# Shaping a nanobody against a DUF1858 protein

The target is a DUF1858 domain-containing protein from Lachnospiraceae.

Target sequence: MADVTKDMKISDILALNELIAPFLMQNGMGCVSCAASQAESLEEACEAHGIDVDDLTEDLNDVLREYREIQEASQNA

Starting nanobody, numbered sequentially along its chain: QVQLQESGGGSVQAGGSLRLSCVASGSTSSLLRMDWYRQAPGKQRELVAGILVVFFEFYGDFVKGRFTISRDNAKNTVYLQMDSLKPEDTAVYYCAARASRSRGPREMYWGHGTQVTVSS

This is the structural model for those sequences.
């Protein structure tokens, strides 16, 4: 699965994994559903909230990789 | 550099409870997950519980229902509440943490371990 990129729409990103909405909220995106309903990209939403999109995208992709590894380890146990 | 310090271990009778704590210090802003592992003599180290970010908790198969992991973001501390302890839970319990992998794969950081002994 390809990594999240800053030009993707929030709504498309949220469909990838259930952890993304709480992760974004915890990182300062107080109304993730607002960003999704406005068809904003991750970059546009981060700009609106004063968030460094490059740092956030990097951390988000690391979280998603950790989640995938945890799920795979559970299946292979 | 991240340092992990476990506390709360000790001896307890079967059916009892203990609460382990692990405090992270150093460069903690990049920590993505914090876990508890255990290792009994002659056995492989095994995952007890983990927490990804602050809200995705996961547990080893043997643990569900008896142990609970939680995290206090303000103190960079993770807790393991252990209830209904059995003698088979006797082991050294290790705190572990993993930082961001943005610069490539990294080994987990490990604490020194804390002994938990459950007597029948």
């Amino acid at each position: 699965m390809a990594d999240v990129t800053k030009d993707m729409k929030i709504s498309d990103i949220l469909a990838l994994n259930e952890l993304i909405a709480p992760f974004l909220m915890q990182n300062g995106m107080g109304c993730v559903s607002c960003a999704a309903s406005q068809a904003e990209s991750l970059e546009e939403a981060c700009e609106a909230h004063g968030i460094d999109v490059d740092d956030l995208t990097e951390d988000l992709n690391d979280v998603l990789r950790e989640y995938r590894e945890i799920q795979e380890a559970s299946q292979n146990a | 550099q991240v340092q992990l310090q476990e506390s709360g271990g000790g001896s307890v009778q079967a059916g009892g409870s203990l609460r382990l704590s692990c405090v992270a210090s150093g460069s903690t802003s990049s920590l993505l997950r914090m876990d508890w592992y255990r290792q009994a003599p002659g056995k492989q180290r095994e995952l007890v519980a983990g927490i990804l970010v602050v809200f995705f908790e996961f547990y080893g198969d043997f643990v569900k229902g008896r142990f609970t992991i939680s995290r206090d973001n303000a103190k960079n501390t993770v807790y393991l509440q252990m209830d209904s302890l059995k003698p088979e839970d006797t082991a050294v319990y290790y705190c572990a943490a993993r930082a961001s992998r943005s610069r490539g794969p990294r080994e987990m950081y490990w604490g020194h371990g804390t002994q938990v002994t459950v007597s029948s």

All structures and binding changes here come from a computational model's judgment of predicted interfaces, and none is measured.

## CDR3 and its neighboring loops

Binder R33 forms a salt bridge with target E66 and touches I70, while binder R101 hydrogen-bonds through its backbone to target D62. What do R33→K and R101→S do together?

Predicted binding is about the same, so the starting design remains the baseline. K33 keeps both partners, and S101 retains the backbone bond while adding another hydrogen bond to D62. These preserved contacts probably explain the tolerance.

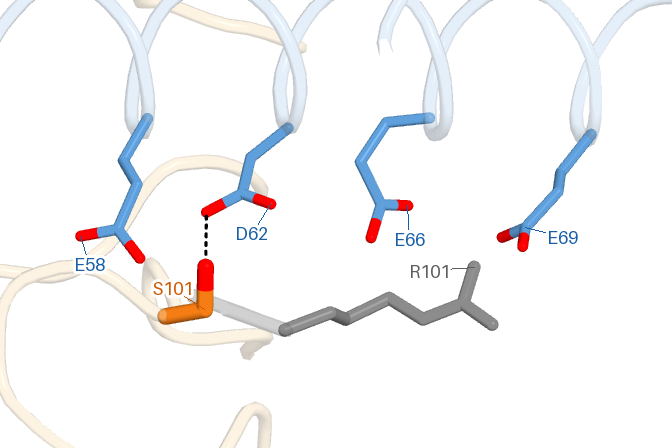
R101→S near target D62 and E58, with the old side chain gray, the new one orange and target residues blue. The close-ups each come from a single predicted structure, whose polar contacts are dashed; the text goes by what most predictions agree on, which may be fewer bonds.

Binder S102 hydrogen-bonds to target E58 and, through its backbone, to D62. How does S102→R fare?

It comes out level in the prediction and is not kept. The arginine lies against target E58 and forms a salt bridge with D59, but the loss of serine's hydrogen bonds may cancel that gain.

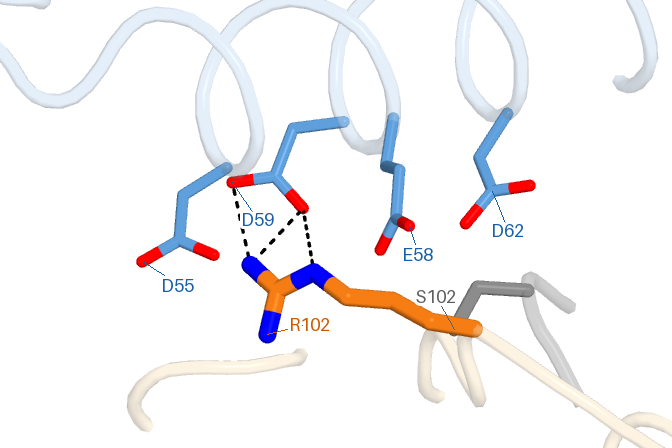
S102→R beside target D55, E58, D59 and D62.

Binder F58 touches target I70, R98 pairs with target E66 and E69, and R101 and S102 bond to the target's E58/D62 patch. What follows from F58→Q, R98→A, R101→K and S102→F?

The mutant is a poorer predicted binder, and the baseline stands. It cannot be placed reliably on the target, so its contacts are unknown. Removing R98's charge is one plausible cost, but no swap is isolated.

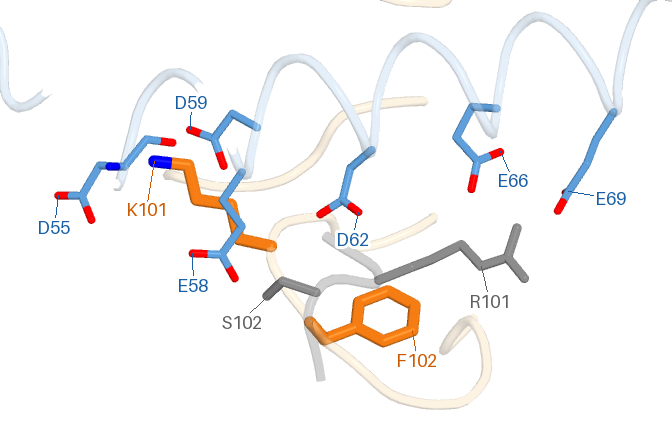
S102→F and R101→K overlaid on the baseline pose, near target D55, E58, D59 and D62.

## The middle of the interface and its acidic flank

In CDR1, binder L32 rests against target D62. What is the effect of L32→M?

The model sees little difference, and leucine stays. The pose shifts, leaving M32 grazing target F23 and Q26. A new backbone bond from binder L31 to Q26 may offset contacts lost at target E58 and I70.

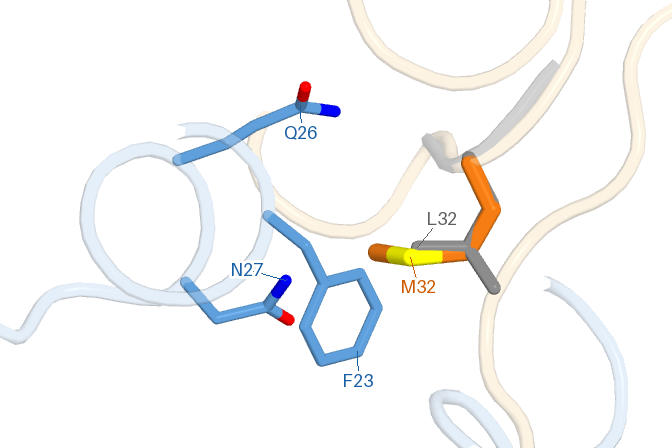
L32→M near target F23, Q26 and N27, with the old binder overlaid on the new pose.

Binder F55 covers target L19 and P22, and binder S100 hydrogen-bonds to target D62. What happens with F55→L and S100→Y?

The pair is predicted to strengthen binding and becomes the baseline. L55 touches only L19, while Y100 spreads over target F23, D59 and V63 and hydrogen-bonds to Q26. The ring plausibly covers nonpolar surface beyond serine's reach, although the two swaps' contributions cannot be separated.

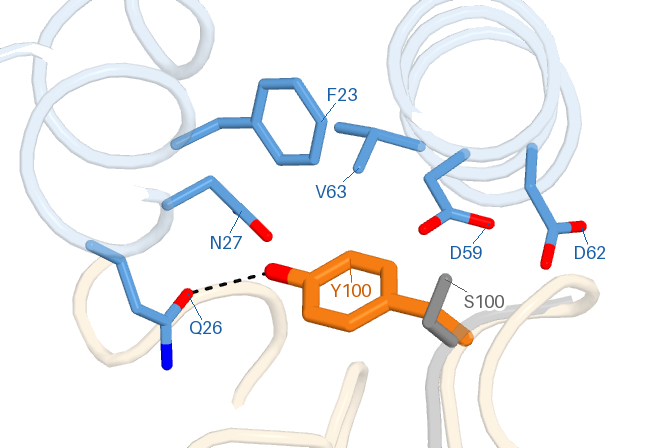
S100→Y among target F23, Q26, D59 and V63, with the old binder overlaid on the new pose.

Binder L52 and F56 both touch target L19 and Y67, Y100 covers target F23 and V63, and S102 now bonds to target D59. Where do L52→Y, F56→Y, Y100→K and S102→T lead?

They come out far behind in the prediction, with no dependable pose, and are dropped. The tyrosines could crowd the nonpolar patch, and lysine could be a poor substitute for a ring, but the cause is unresolved.

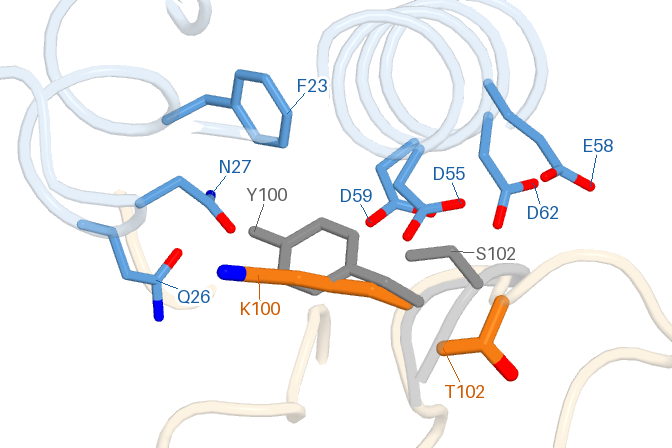
Y100→K and S102→T overlaid on the baseline pose, near target F23, Q26, D55 and D59.

Binder L55 and F58 touch target L19 and I70, respectively. Binder R101 pairs with target E58, and R106 just brushes target D62. What comes of L55→F, F58→Q, R101→K and R106→A?

The set is computed to be strongly unfavorable and is discarded. No trustworthy pose emerges. F58→Q also appears in an earlier losing mutant, which suggests, without proving, that a polar amide suits I70 poorly.

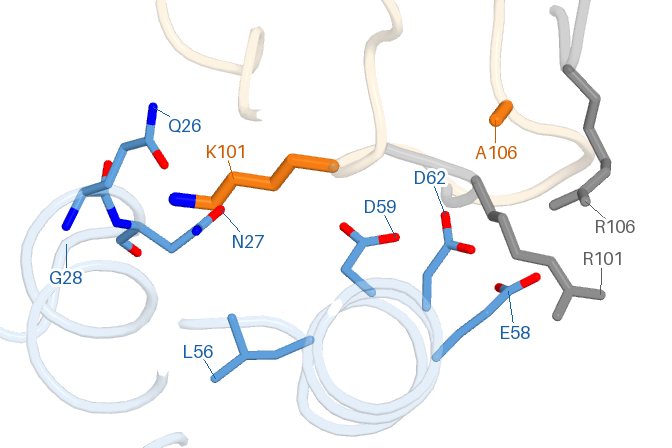
R101→K and R106→A overlaid on the baseline pose, near target E58, D59 and D62.

Binder R33 still has its salt bridge with target E66. How does the prediction respond to R33→A?

It hardly moves, and the baseline keeps arginine. A33 makes no lasting contact, so the bridge seems dispensable here. New contacts elsewhere, such as binder V54 against target Q26, may compensate.

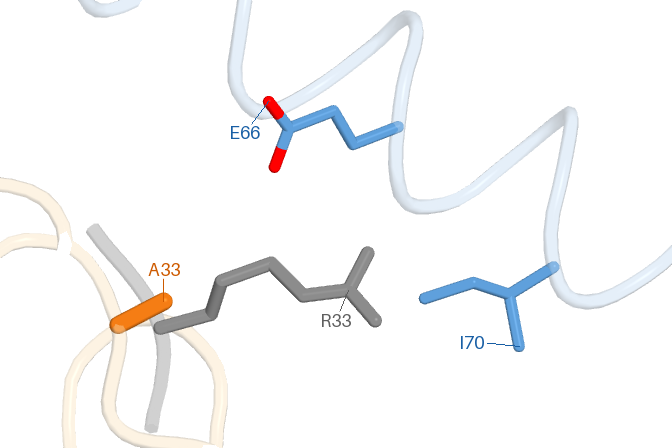
R33→A beside target E66 and I70.

In the present baseline, binder S102 touches target D55 and hydrogen-bonds to D59. What does S102→R do in this setting?

This time it is predicted to improve binding, and it is carried forward. R102 lies along target D55, E58 and D59, forming salt bridges with both aspartates. The same swap is neutral in the starting design, where it bridges only to D59. The intervening L55 and Y100 probably position the loop so that arginine can reach both.

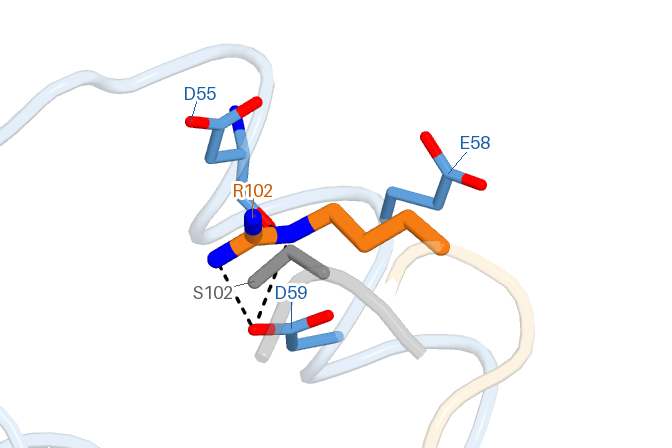
S102→R beside target D55, E58 and D59.

## Along the target helix from D55 to I70

Binder L32 sits against target D62 and E66, and binder L52 against target Y67 and I70. What results from L32→K with L52→S?

Binding is predicted to weaken sharply, so neither is kept. The mutant has no reliable placement. Serine would cover less nonpolar surface and lysine might bury a charge, but this pair alone cannot tell those costs apart.

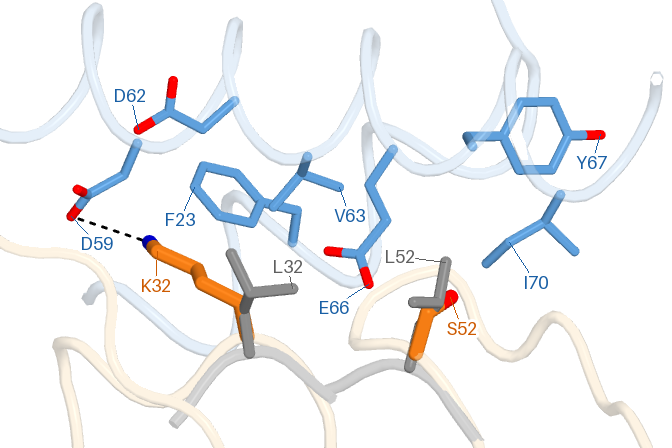
L32→K and L52→S near target D62, V63, E66, Y67 and I70.

Binder F58 touches target I70, while binder R101 contacts target D62 and sits near the like-charged R65. How do F58→L and R101→Y compare with the baseline?

They come out behind in the prediction and are set aside. L58 touches target Y67 instead of I70. Y101 keeps the D62 contacts, leans on R65 and hydrogen-bonds to target E66. Losing the ring at 58 or a positive charge near this acidic helix may outweigh those gains.

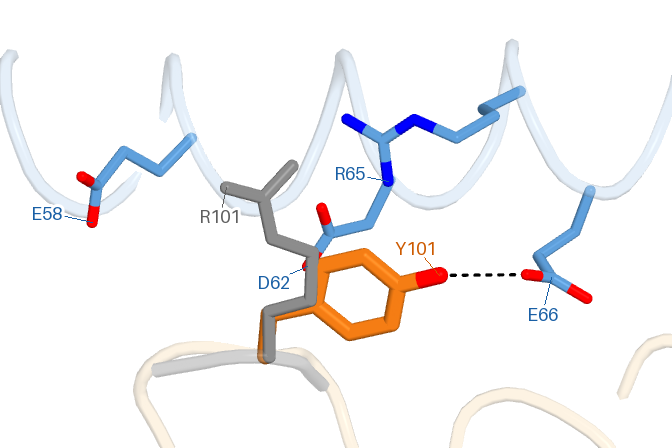
R101→Y among target E58, D62, R65 and E66.

Binder L32 lies against two acidic target residues, D62 and E66. What does L32→K do by itself?

It is predicted to impair binding severely, and leucine stays. With no credible pose, the reason is an inference: this site tolerates methionine, so it probably needs a nonpolar side chain. Nearby acids need not repay the cost of stripping water from a lysine.

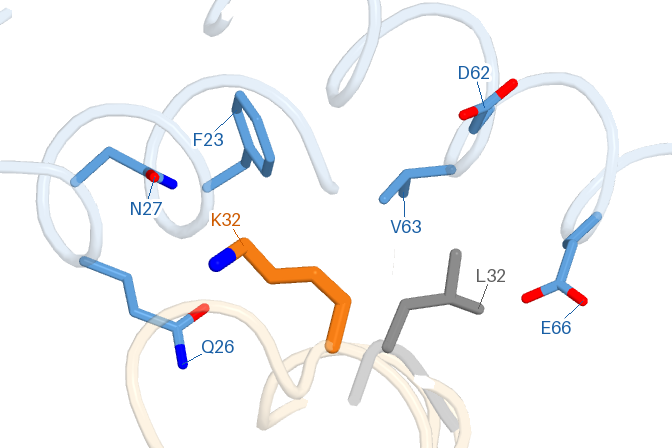
L32→K near target F23, D62, V63 and E66.

Binder Y100 covers target F23, D59, D62 and V63, and binder R102 pairs with target D55 and D59. What about Y100→E with R102→H?

This mutant is a poorer predicted binder, leaving the baseline unchanged. E100 hydrogen-bonds to target N27 but brings negative charge close to D59. H102 hydrogen-bonds to D59 without either salt bridge. Lost ring contacts and a worse charge match could both contribute.

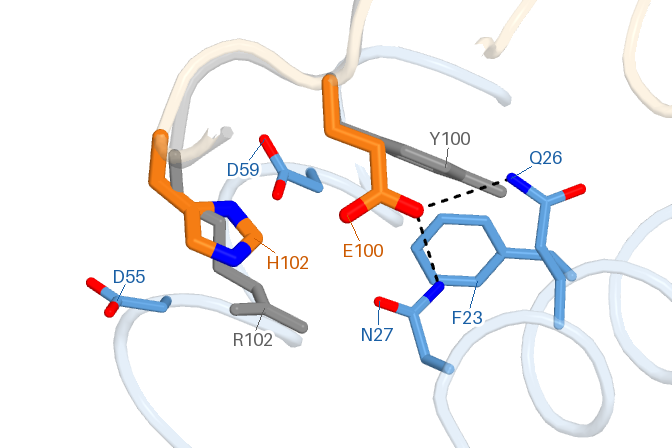
Y100→E and R102→H near target F23, N27, D55 and D59, with the old binder overlaid on the new pose.

## CDR2 and the nonpolar patch

Binder V53 makes a backbone hydrogen bond to target Q26, and binder V54 touches target L19 and F23. How do V53→I and V54→N turn out?

The pair is computed to be favorable and joins the baseline. I53 keeps the backbone bond and reaches target F23 and V63, while N54 has no persistent partner. The larger isoleucine may fill space better, though neither swap is tested alone.

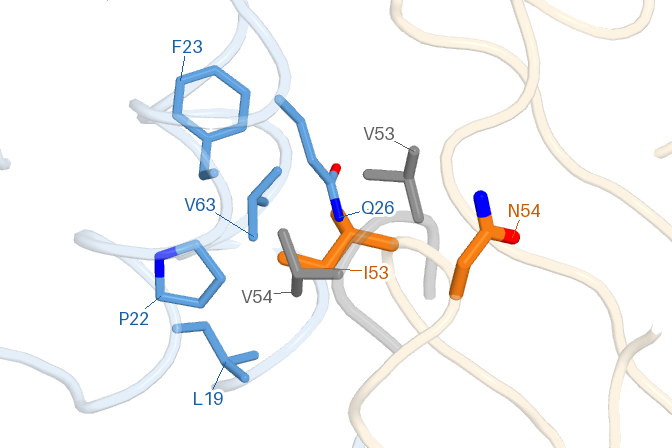
V53→I and V54→N beside target L19, P22, F23, Q26 and V63.

Binder F56 rests on target L19 and Y67, and binder Y100 on target F23, D59 and V63. What happens when F56→Y adds a hydroxyl and Y100→F removes one?

The mutant falls far behind in the prediction and is dropped. It yields no reliable contacts to explain so large a loss. Both mutants containing Y56 fare very poorly, hinting at an unwelcome hydroxyl, but both also replace Y100.

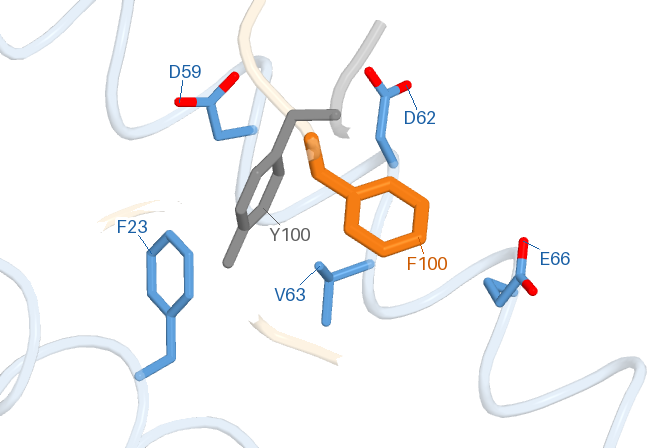
Y100→F among target F23, D59, D62 and V63.

Binder L55 now touches target P22, whereas binder L31, M34 and E57 have no stable target partners. What is the result of L31→I, M34→V, L55→I and E57→L?

The mutant comes out ahead in the prediction, and all four swaps enter the baseline. I55 still touches P22, the other three remain without steady partners, and binder Y100 regains contact with target D62. These small changes do not clearly explain the gain.

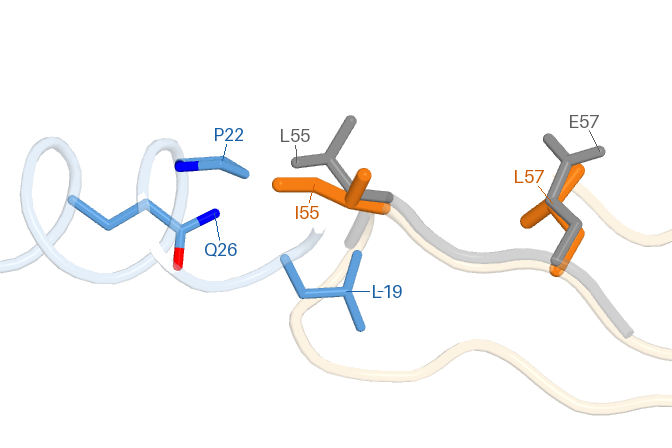
L55→I and E57→L with target L19, P22 and Q26.

Binder F58 touches target I70, and binder R98 forms salt bridges with target E66 and E69. What do F58→Y and R98→F bring?

They are predicted to weaken binding and are not adopted. Y58 still meets I70, but F98 only skims E66, and binder Y100 loses contact with target F23 and D59. The missing salt bridges are a likely cost, though the hydroxyl at 58 may also matter.

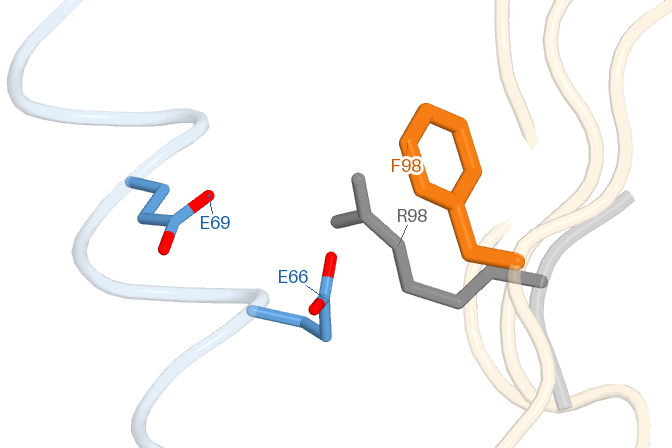
R98→F beside target E66 and E69.

## The whole interface

The best design carries L31→I, M34→V, V53→I, V54→N, F55→I, E57→L, S100→Y and S102→R. It is a far better predicted binder than the start, with a confidently modelled interface.

Final sequence: QVQLQESGGGSVQAGGSLRLSCVASGSTSSILRVDWYRQAPGKQRELVAGILINIFLFYGDFVKGRFTISRDNAKNTVYLQMDSLKPEDTAVYYCAARAYRRRGPREMYWGHGTQVTVSS

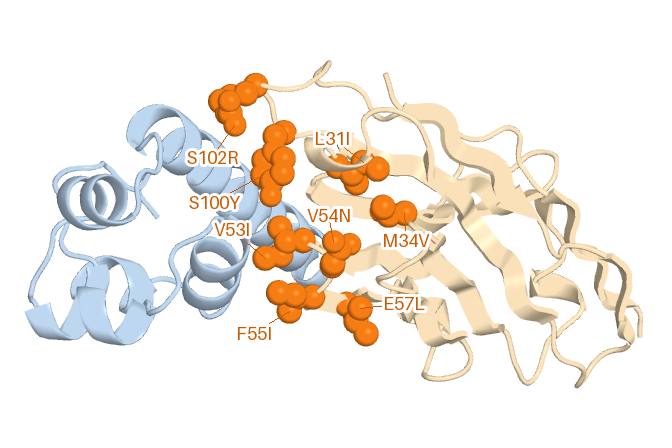
The final complex, with the target pale blue, the binder pale orange and side chains that differ from the start as orange spheres.

The predictions favor a nonpolar center. Binder L52, F56 and F58 together cover target L19, Y67 and I70, while binder I55 meets target P22. Binder I53 and Y100 share target F23 and V63, and binder L32 lies against target D62, V63 and E66.

Beside that center, they favor arginines that reach paired acids: binder R98 for target E66 and E69, and binder R102 for target D55 and D59. Binder position 33 is more forgiving, and 101 can make its backbone bond to target D62 with several side chains.

The clearest thing to avoid is lysine at binder position 32. With less certainty, because the swaps come in groups, the predictions also disfavor more polar side chains at 52, 56 and 58, replacing Y100, and removing the positive charge at 98 or 102.